A histidine sits on a helix of our target, the leucine-responsive regulatory protein from Pseudomonadota, beside the exposed edge of a beta strand. Our 64-residue minibinder meets both features, resting its first helix against the histidine and pairing its second strand with that edge.

Here is the target: MLDQIDKNLLAALQENAHLTAQDLSERLNMSASQAGRRRQKLEAEGYIKTYRAHVDAARIGLNVQAFVQVHLATHGPEQARNFARMIELRPEITSVWTLTGDADYLLRVYCADLAALNVLIHDVILPHPTVARVQSQIVMDQLKQDAPLPT

And here is the starting binder: MKVRQVTVPLSQHFENGEQEYARLERENYAPYYLETEKLKGGLARVTIRYLTAEEYERRSRAHR

A model of the two together, with the target as the first chain:
């Protein structure tokens, strides 16, 4: 169970994961050893899952960001698992969700350009026999990046 | 905004989509929504919604 100190620590680390135990001690009014122990506990208990760099997609040549909705035809659990396994292997697909609405899957995709997006859709996704319809929405501008989760 | 929709053989839907993309790019249009729906008889319905260059710039500027 999180106390307010743990919540403040999670907020600070989401803003800057490079904060040292000393930095945290100063921000949270505690000893560095206490800050370190609380951080380690949050990591061990899974409140902090991973640390990852956030990369600017455009600077590395990924100029198209798209959200792709996939609707499956009539299917059993085996075909759905097969499709899910296939899309998990594609590095262009950085996130996959199942949704409660009409679409079975929502994919977040990064590609170099529209031609690459078309290849992914038409050569990888649509050929799968369980796929009935694919809708792609191209992101014009991402106005807010992945902001810290509120605590 | 503009919409184009065509029905083509499933085996050829990718090629027709690429040709339409190339046409839109030459005419300075920006597609923002693409849809392909498999139909009976080995057909697919391809839908492209796009913006003119003016519309795209106007929407982009509104967010700056």
């Amino acid at each position: 169970m999180l106390d307010q100190i743990d919540k403040n620590l999670l907020a600070a680390l989401q803003e800057n994961a490079h904060l040292t135990a000393q930095d945290l001690s100063e921000r949270l009014n505690m000893s560095a050893s206490q800050a370190g122990r609380r951080r380690q506990k949050l990591e061990a208990e899974g409140y902090i899952k991973t640390y990852r760099a956030h990369v600017d997609a455009a600077r590395i040549g990924l100029n198209v960001q798209a959200f792709v909705q996939v609707h499956l035809a009539t299917h059993g659990p085996e075909q759905a698992r097969n499709f899910a396994r296939m899309i998990e292997l594609r590095p262009e697909i950085t996130s996959v969700w199942t949704l409660t609405g009409d679409a079975d899957y929502l994919l977040r995709v990064y590609c170099a350009d529209l031609a690459a997006l078309n290849v992914l859709i038409h050569d990888v996704i649509l050929p799968h026999p369980t796929v009935a319809r694919v809708q792609s929405q191209i992101v014009m501008d991402q106005l807010k990046q992945d902001a810290p989760l509120p605590t | 905004m503009k919409v184009r929709q065509v029905t083509v053989p499933l085996s050829q839907h990718f090629e027709n989509g690429e040709q339409e993309y190339a046409r839109l790019e030459r005419e300075n249009y920006a597609p923002y929504y693409l849809e392909t729906e498999k139909l009976k008889g080995g057909l697919a319905r391809v839908t492209i919604r796009y913006l003119t260059a003016e519309e795209y710039e106007r929407r982009s500027r509104a967010h700056r």

Every structure and outcome we discuss is computed, with no binding measurement behind it. Each variant is compared with the working design, the best one up to that point.

## Lys38 to Met

We begin with binder Lys38 to Met, and predicted affinity decreases sharply. The lysine, on the pairing strand, makes a backbone hydrogen bond with target Ala132, while its side chain hydrogen-bonds to the backbone of target Leu126, His128 and Val131. Methionine has similar reach but cannot donate those side-chain bonds, which may be why the variant cannot be docked reliably.

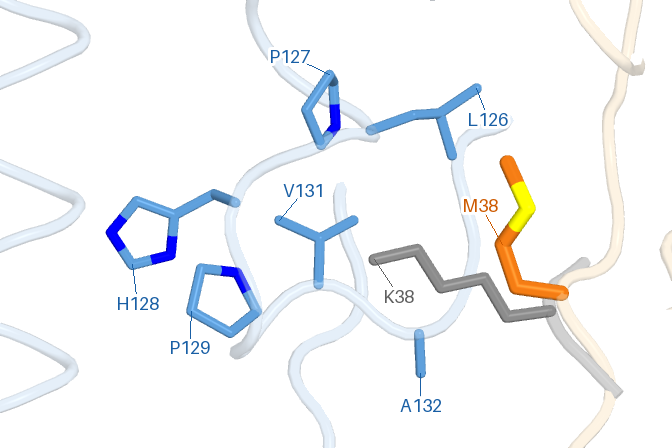
Lys38 to Met, overlaid on the earlier pose, with the old side chain gray, the new one orange, and target residues including Leu126, His128 and Val131 blue. Each close-up shows one of several predicted models, with close polar atoms joined by dashes; the description keeps to bonds found in a majority of the models.

## Tyr21 to Leu, Lys38 to Phe

Combining Tyr21 to Leu with Lys38 to Phe brings a large predicted loss. Tyr21, on the binder's first helix, normally leans against target Leu114 and Asn118. Leucine is smaller, and phenylalanine has no donor for the target loop. No trustworthy complex emerges, and we cannot separate the two effects.

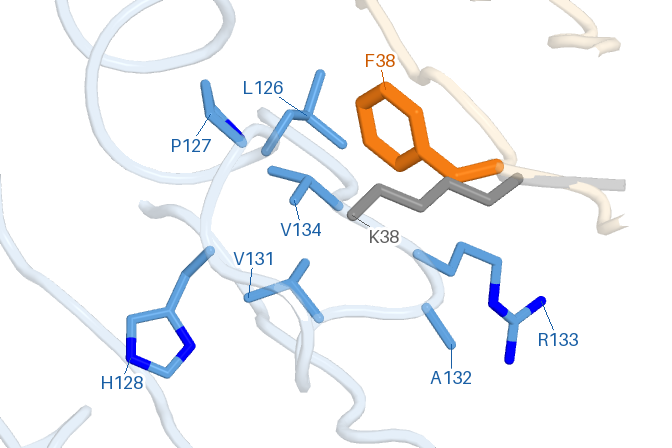
Lys38 to Phe, overlaid on the earlier pose near target Leu126, His128 and Val131.

## Leu34 to Thr, Tyr56 to Met

Leu34 to Thr with Tyr56 to Met leaves predicted affinity about the same. On the binder strand, threonine keeps the backbone pairing with target Ser136 and replaces leucine's packing there with a hydrogen bond. On the second helix, methionine loses tyrosine's contact with target Met140. Binder Glu35 also gains a hydrogen bond to target Gln135, so gains and losses may cancel.

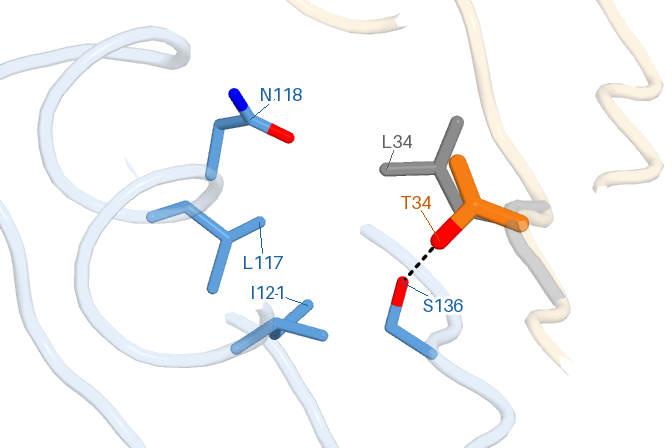
Leu34 to Thr beside target Ile121 and Ser136.

## Lys38 to His

Lys38 to His is disfavored by the calculation, though less severely than methionine. Histidine can donate hydrogen bonds, but it is shorter and usually neutral, so it probably serves the target loop's backbone poorly. That remains an inference, because the binder's placement is uncertain.

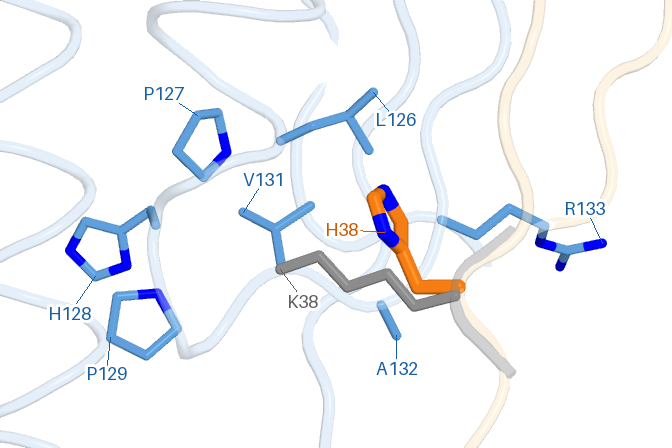
Lys38 to His, overlaid on the earlier pose along target Leu126 to Pro129.

## Glu35 to Tyr, Glu37 to Arg

Glu35 to Tyr together with Glu37 to Arg is expected to reduce affinity greatly. Both glutamates of the binder strand lie against target Arg133, and Glu35 forms a salt bridge with it. The mutations remove two negative charges and put a positive one near that arginine, a plausible reason why no dependable bound arrangement appears.

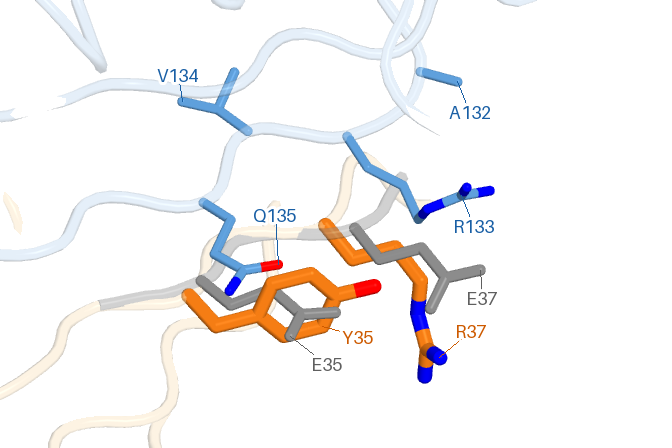
Glu35 to Tyr and Glu37 to Arg, with target Arg133 and Gln135.

## Pro31 to Trp

With Pro31 to Trp, predicted binding hardly moves. At the start of the binder's pairing strand, proline touches target Leu114, and the larger indole also reaches Leu117 and Ile138. Binder His13 and Leu34 gain hydrogen bonds, while Leu34 loses its packing against target Ser136. The contacts do not explain why this broader interface brings no benefit.

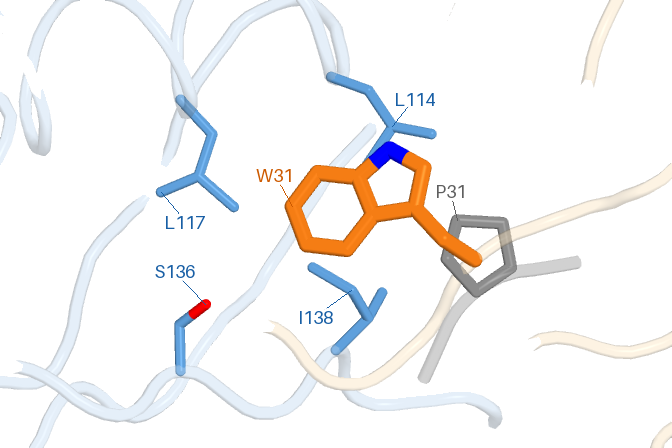
Pro31 to Trp among target Leu114, Leu117 and Ile138.

## Glu37 to Lys, Lys38 to Leu

Glu37 to Lys plus Lys38 to Leu is predicted to diminish binding severely. The first mutation reverses a charge beside target Arg133, and the second removes the amino group that bonds to the target loop. Either could account for the lack of a credible complex.

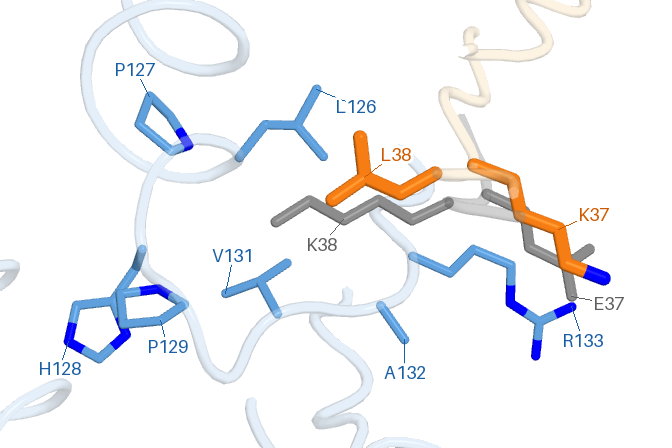
Glu37 to Lys and Lys38 to Leu near target Leu126, Val131 and Arg133.

## Glu18 to Ser

The calculation is indifferent to Glu18 to Ser. This glutamate, on the binder's first helix, only grazes target Ala115 and Asn118, and the shorter serine makes no lasting contact. There seems to be little here to lose.

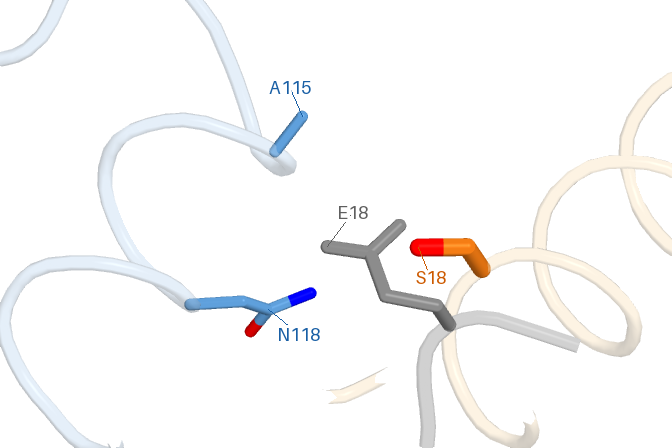
Glu18 to Ser opposite target Ala115 and Asn118.

## Thr36 to Ile

Thr36 to Ile gives neither a predicted gain nor a loss. Both side chains are beta-branched, which suits a strand, and both residues touch target Leu126 and pair with the backbone of Val134. Isoleucine adds contact with our opening histidine, target His122, and neighboring contacts shift, to no net advantage.

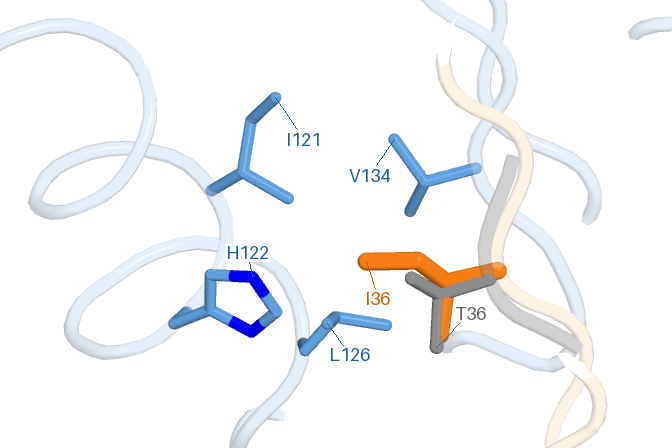
Thr36 to Ile with target His122, Leu126 and Val134.

## Phe14 to Asn, Lys38 to Leu

Phe14 to Asn with Lys38 to Leu is strongly disfavored by the calculation. From the binder's first helix, Phe14 covers target Asn118, Val119 and His122, a surface that a small polar amide is unlikely to match. The variant has no well-defined position on the target, but since the lysine is gone too, we cannot tell what Phe14 contributes.

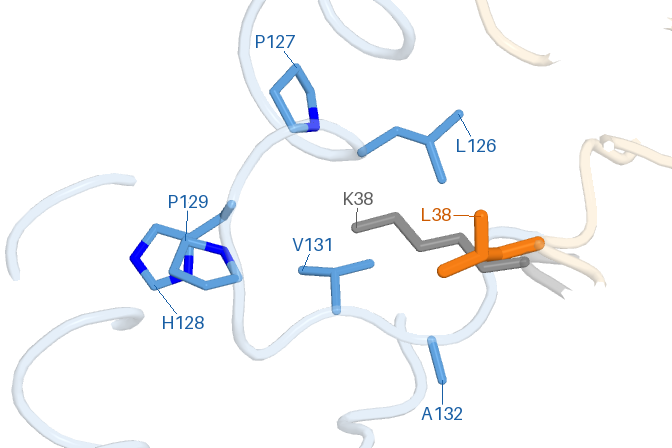
Lys38 to Leu facing target Leu126, His128 and Val131.

## Lys38 to Ser

A large predicted loss follows Lys38 to Ser. Serine is polar, but probably far too short to reach the target backbone groups that lysine engages, and the bound geometry is again unresolved. Our working design is still the starting sequence.

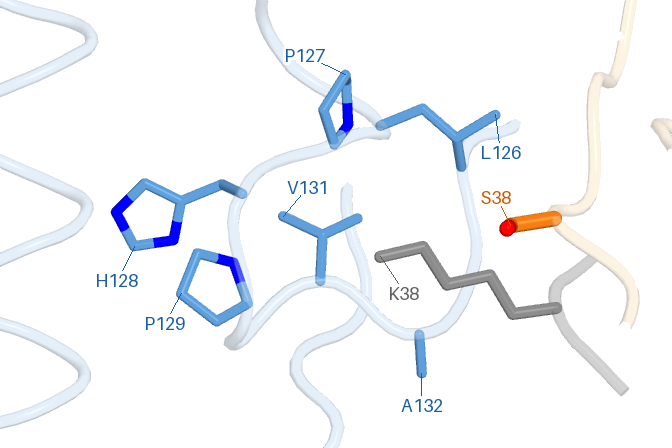
Lys38 to Ser beside target Leu126, His128 and Val131.

## Glu18 to Arg

Glu18 to Arg is expected to enhance affinity, and this variant becomes the working design. Where glutamate brushes target Ala115 and Asn118, arginine brushes only Asn118, so direct contacts offer no explanation. Since serine makes no difference here, the positive charge may help at longer range.

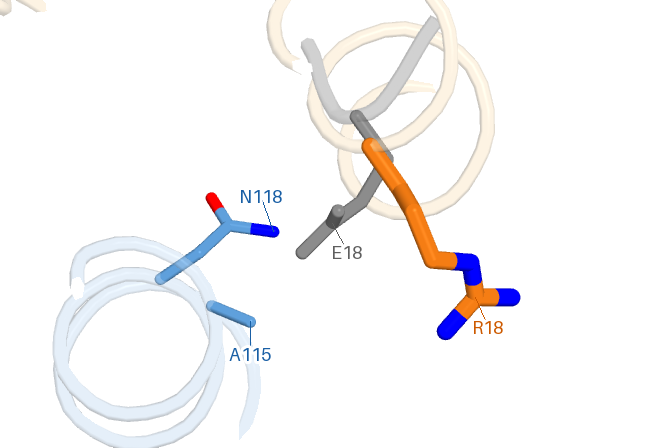
Glu18 to Arg near target Ala115 and Asn118.

## Leu51 to Ile, Arg64 to Tyr

Predicted affinity holds steady with Leu51 to Ile and Arg64 to Tyr, and neither is carried forward. On the binder's third strand, either isomer makes only marginal contact with target Met140. At the binder's end, tyrosine gives up arginine's salt bridge to target Asp141, which suggests that this bridge is dispensable.

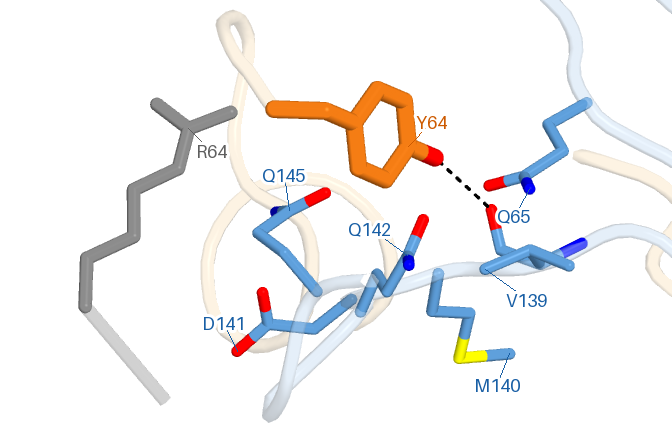
Arg64 to Tyr near target Met140 and Asp141, with the old binder overlaid on the new pose.

## Gly17 to Thr, Ser60 to Lys

Gly17 to Thr with Ser60 to Lys is favored by the calculation, and both join the working design. On the first helix, threonine reaches target Asn118, where glycine has no side chain to offer. On the second, serine merely skims target Met140 and Asp141, whereas the longer lysine settles against Met140. The salt bridge from binder Glu35 to target Arg133, seen at the start, also reappears. Either mutation, or both, could be responsible.

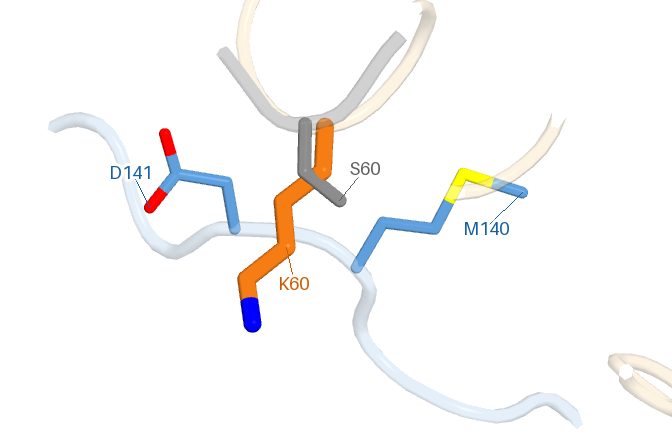
Ser60 to Lys alongside target Met140 and Asp141.

## Leu34 to Tyr, Glu35 to Gln

With Leu34 to Tyr and Glu35 to Gln, predicted affinity decreases. Tyrosine preserves the strand pairing and adds side-chain contact with target Ser136 and Ile138. Glutamine keeps the hydrogen bond to target Gln135 but, being neutral, loses the salt bridge to Arg133. The missing charge may matter, though so may the bulky ring.

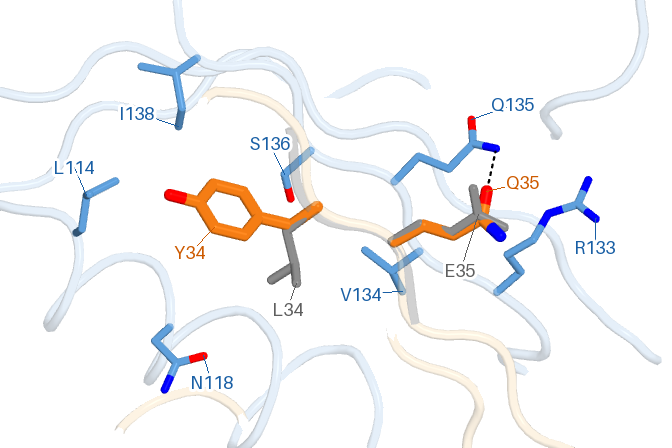
Leu34 to Tyr and Glu35 to Gln across from target Arg133, Gln135, Ser136 and Ile138.

## His13 to Ala

His13 to Ala is predicted to boost binding greatly, and we carry it forward. This histidine, on the binder's first helix, hydrogen-bonds to target His122 and lies against both it and Leu126. Alanine keeps only the packing with His122. Meanwhile, binder Thr36 gains a hydrogen bond to His122, and binder Phe14 reaches target Asp123. The smaller side chain perhaps relieves crowding and lets its neighbors fit more closely.

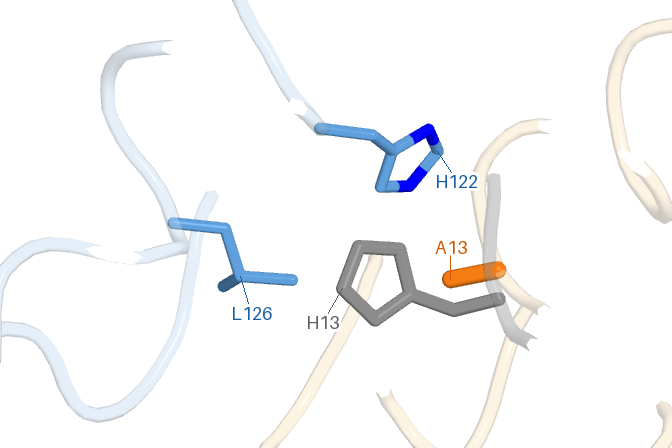
His13 to Ala next to target His122 and Leu126.

## Leu34 to Tyr, Arg64 to Glu

Leu34 to Tyr with Arg64 to Glu produces a predicted loss, so the working design stands. Tyrosine trades leucine's contact with target His122 for Ile121 and Ser136, and glutamate forfeits the salt bridge to target Asp141. Binder Ala13 also loses its contact with His122, Thr36 its hydrogen bond there, and Phe14 its contact with target Asp123. Both variants containing Tyr34 are disfavored, which casts suspicion on the ring, although it is never tested alone.

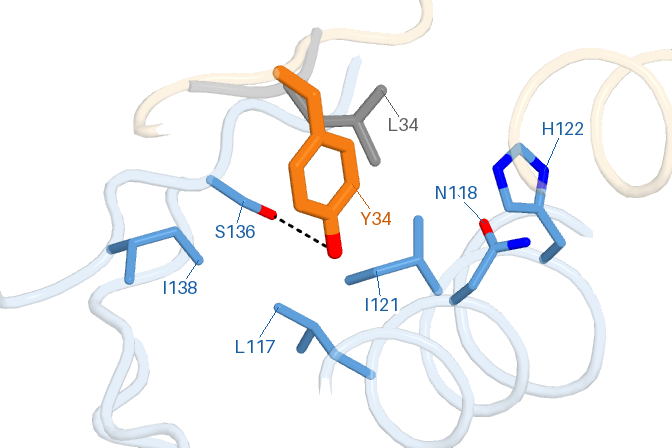
Leu34 to Tyr amid target Ile121, His122 and Ser136.

## What the predictions favor

The best design overall carries His13 to Ala, Gly17 to Thr, Glu18 to Arg and Ser60 to Lys, for a large predicted gain over the start.

Its sequence is: MKVRQVTVPLSQAFENTRQEYARLERENYAPYYLETEKLKGGLARVTIRYLTAEEYERRKRAHR

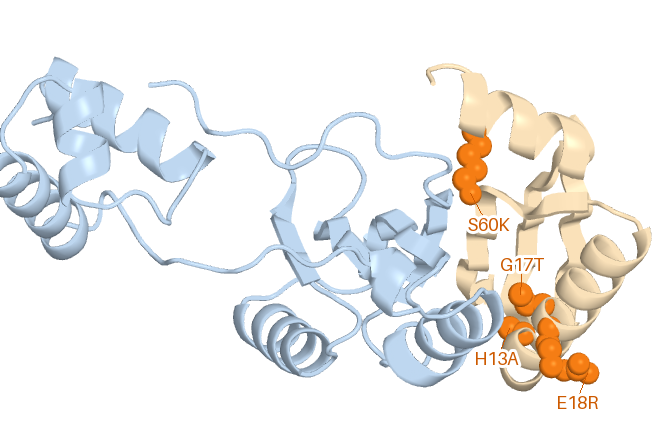
The final complex, with the target pale blue, the binder pale orange, and side chains that differ from the start as orange spheres.

So what does this target want? The predictions favor a binder strand paired with the target edge from Ala132 to Ile138, with lysine at binder position 38 reaching the backbone of the adjoining loop. Every variant lacking that lysine fares worse. They also favor keeping the glutamates at binder positions 35 and 37 beside target Arg133 and avoiding positive charge there, though that evidence comes from paired mutations.

Around target His122, the predictions favor a small alanine at binder position 13, in a design that retains the aromatic Phe14 and has arginine at 18. Binder position 36 accepts threonine or isoleucine, while 34 appears to suit leucine or threonine better than tyrosine. Binder Thr17 and Lys60, against target Asn118 and Met140 respectively, are supported as a pair.

Finally, extra contact is an unreliable guide. Tryptophan at binder position 31 covers more of the target to no predicted benefit, while the largest predicted gain comes from making a side chain smaller.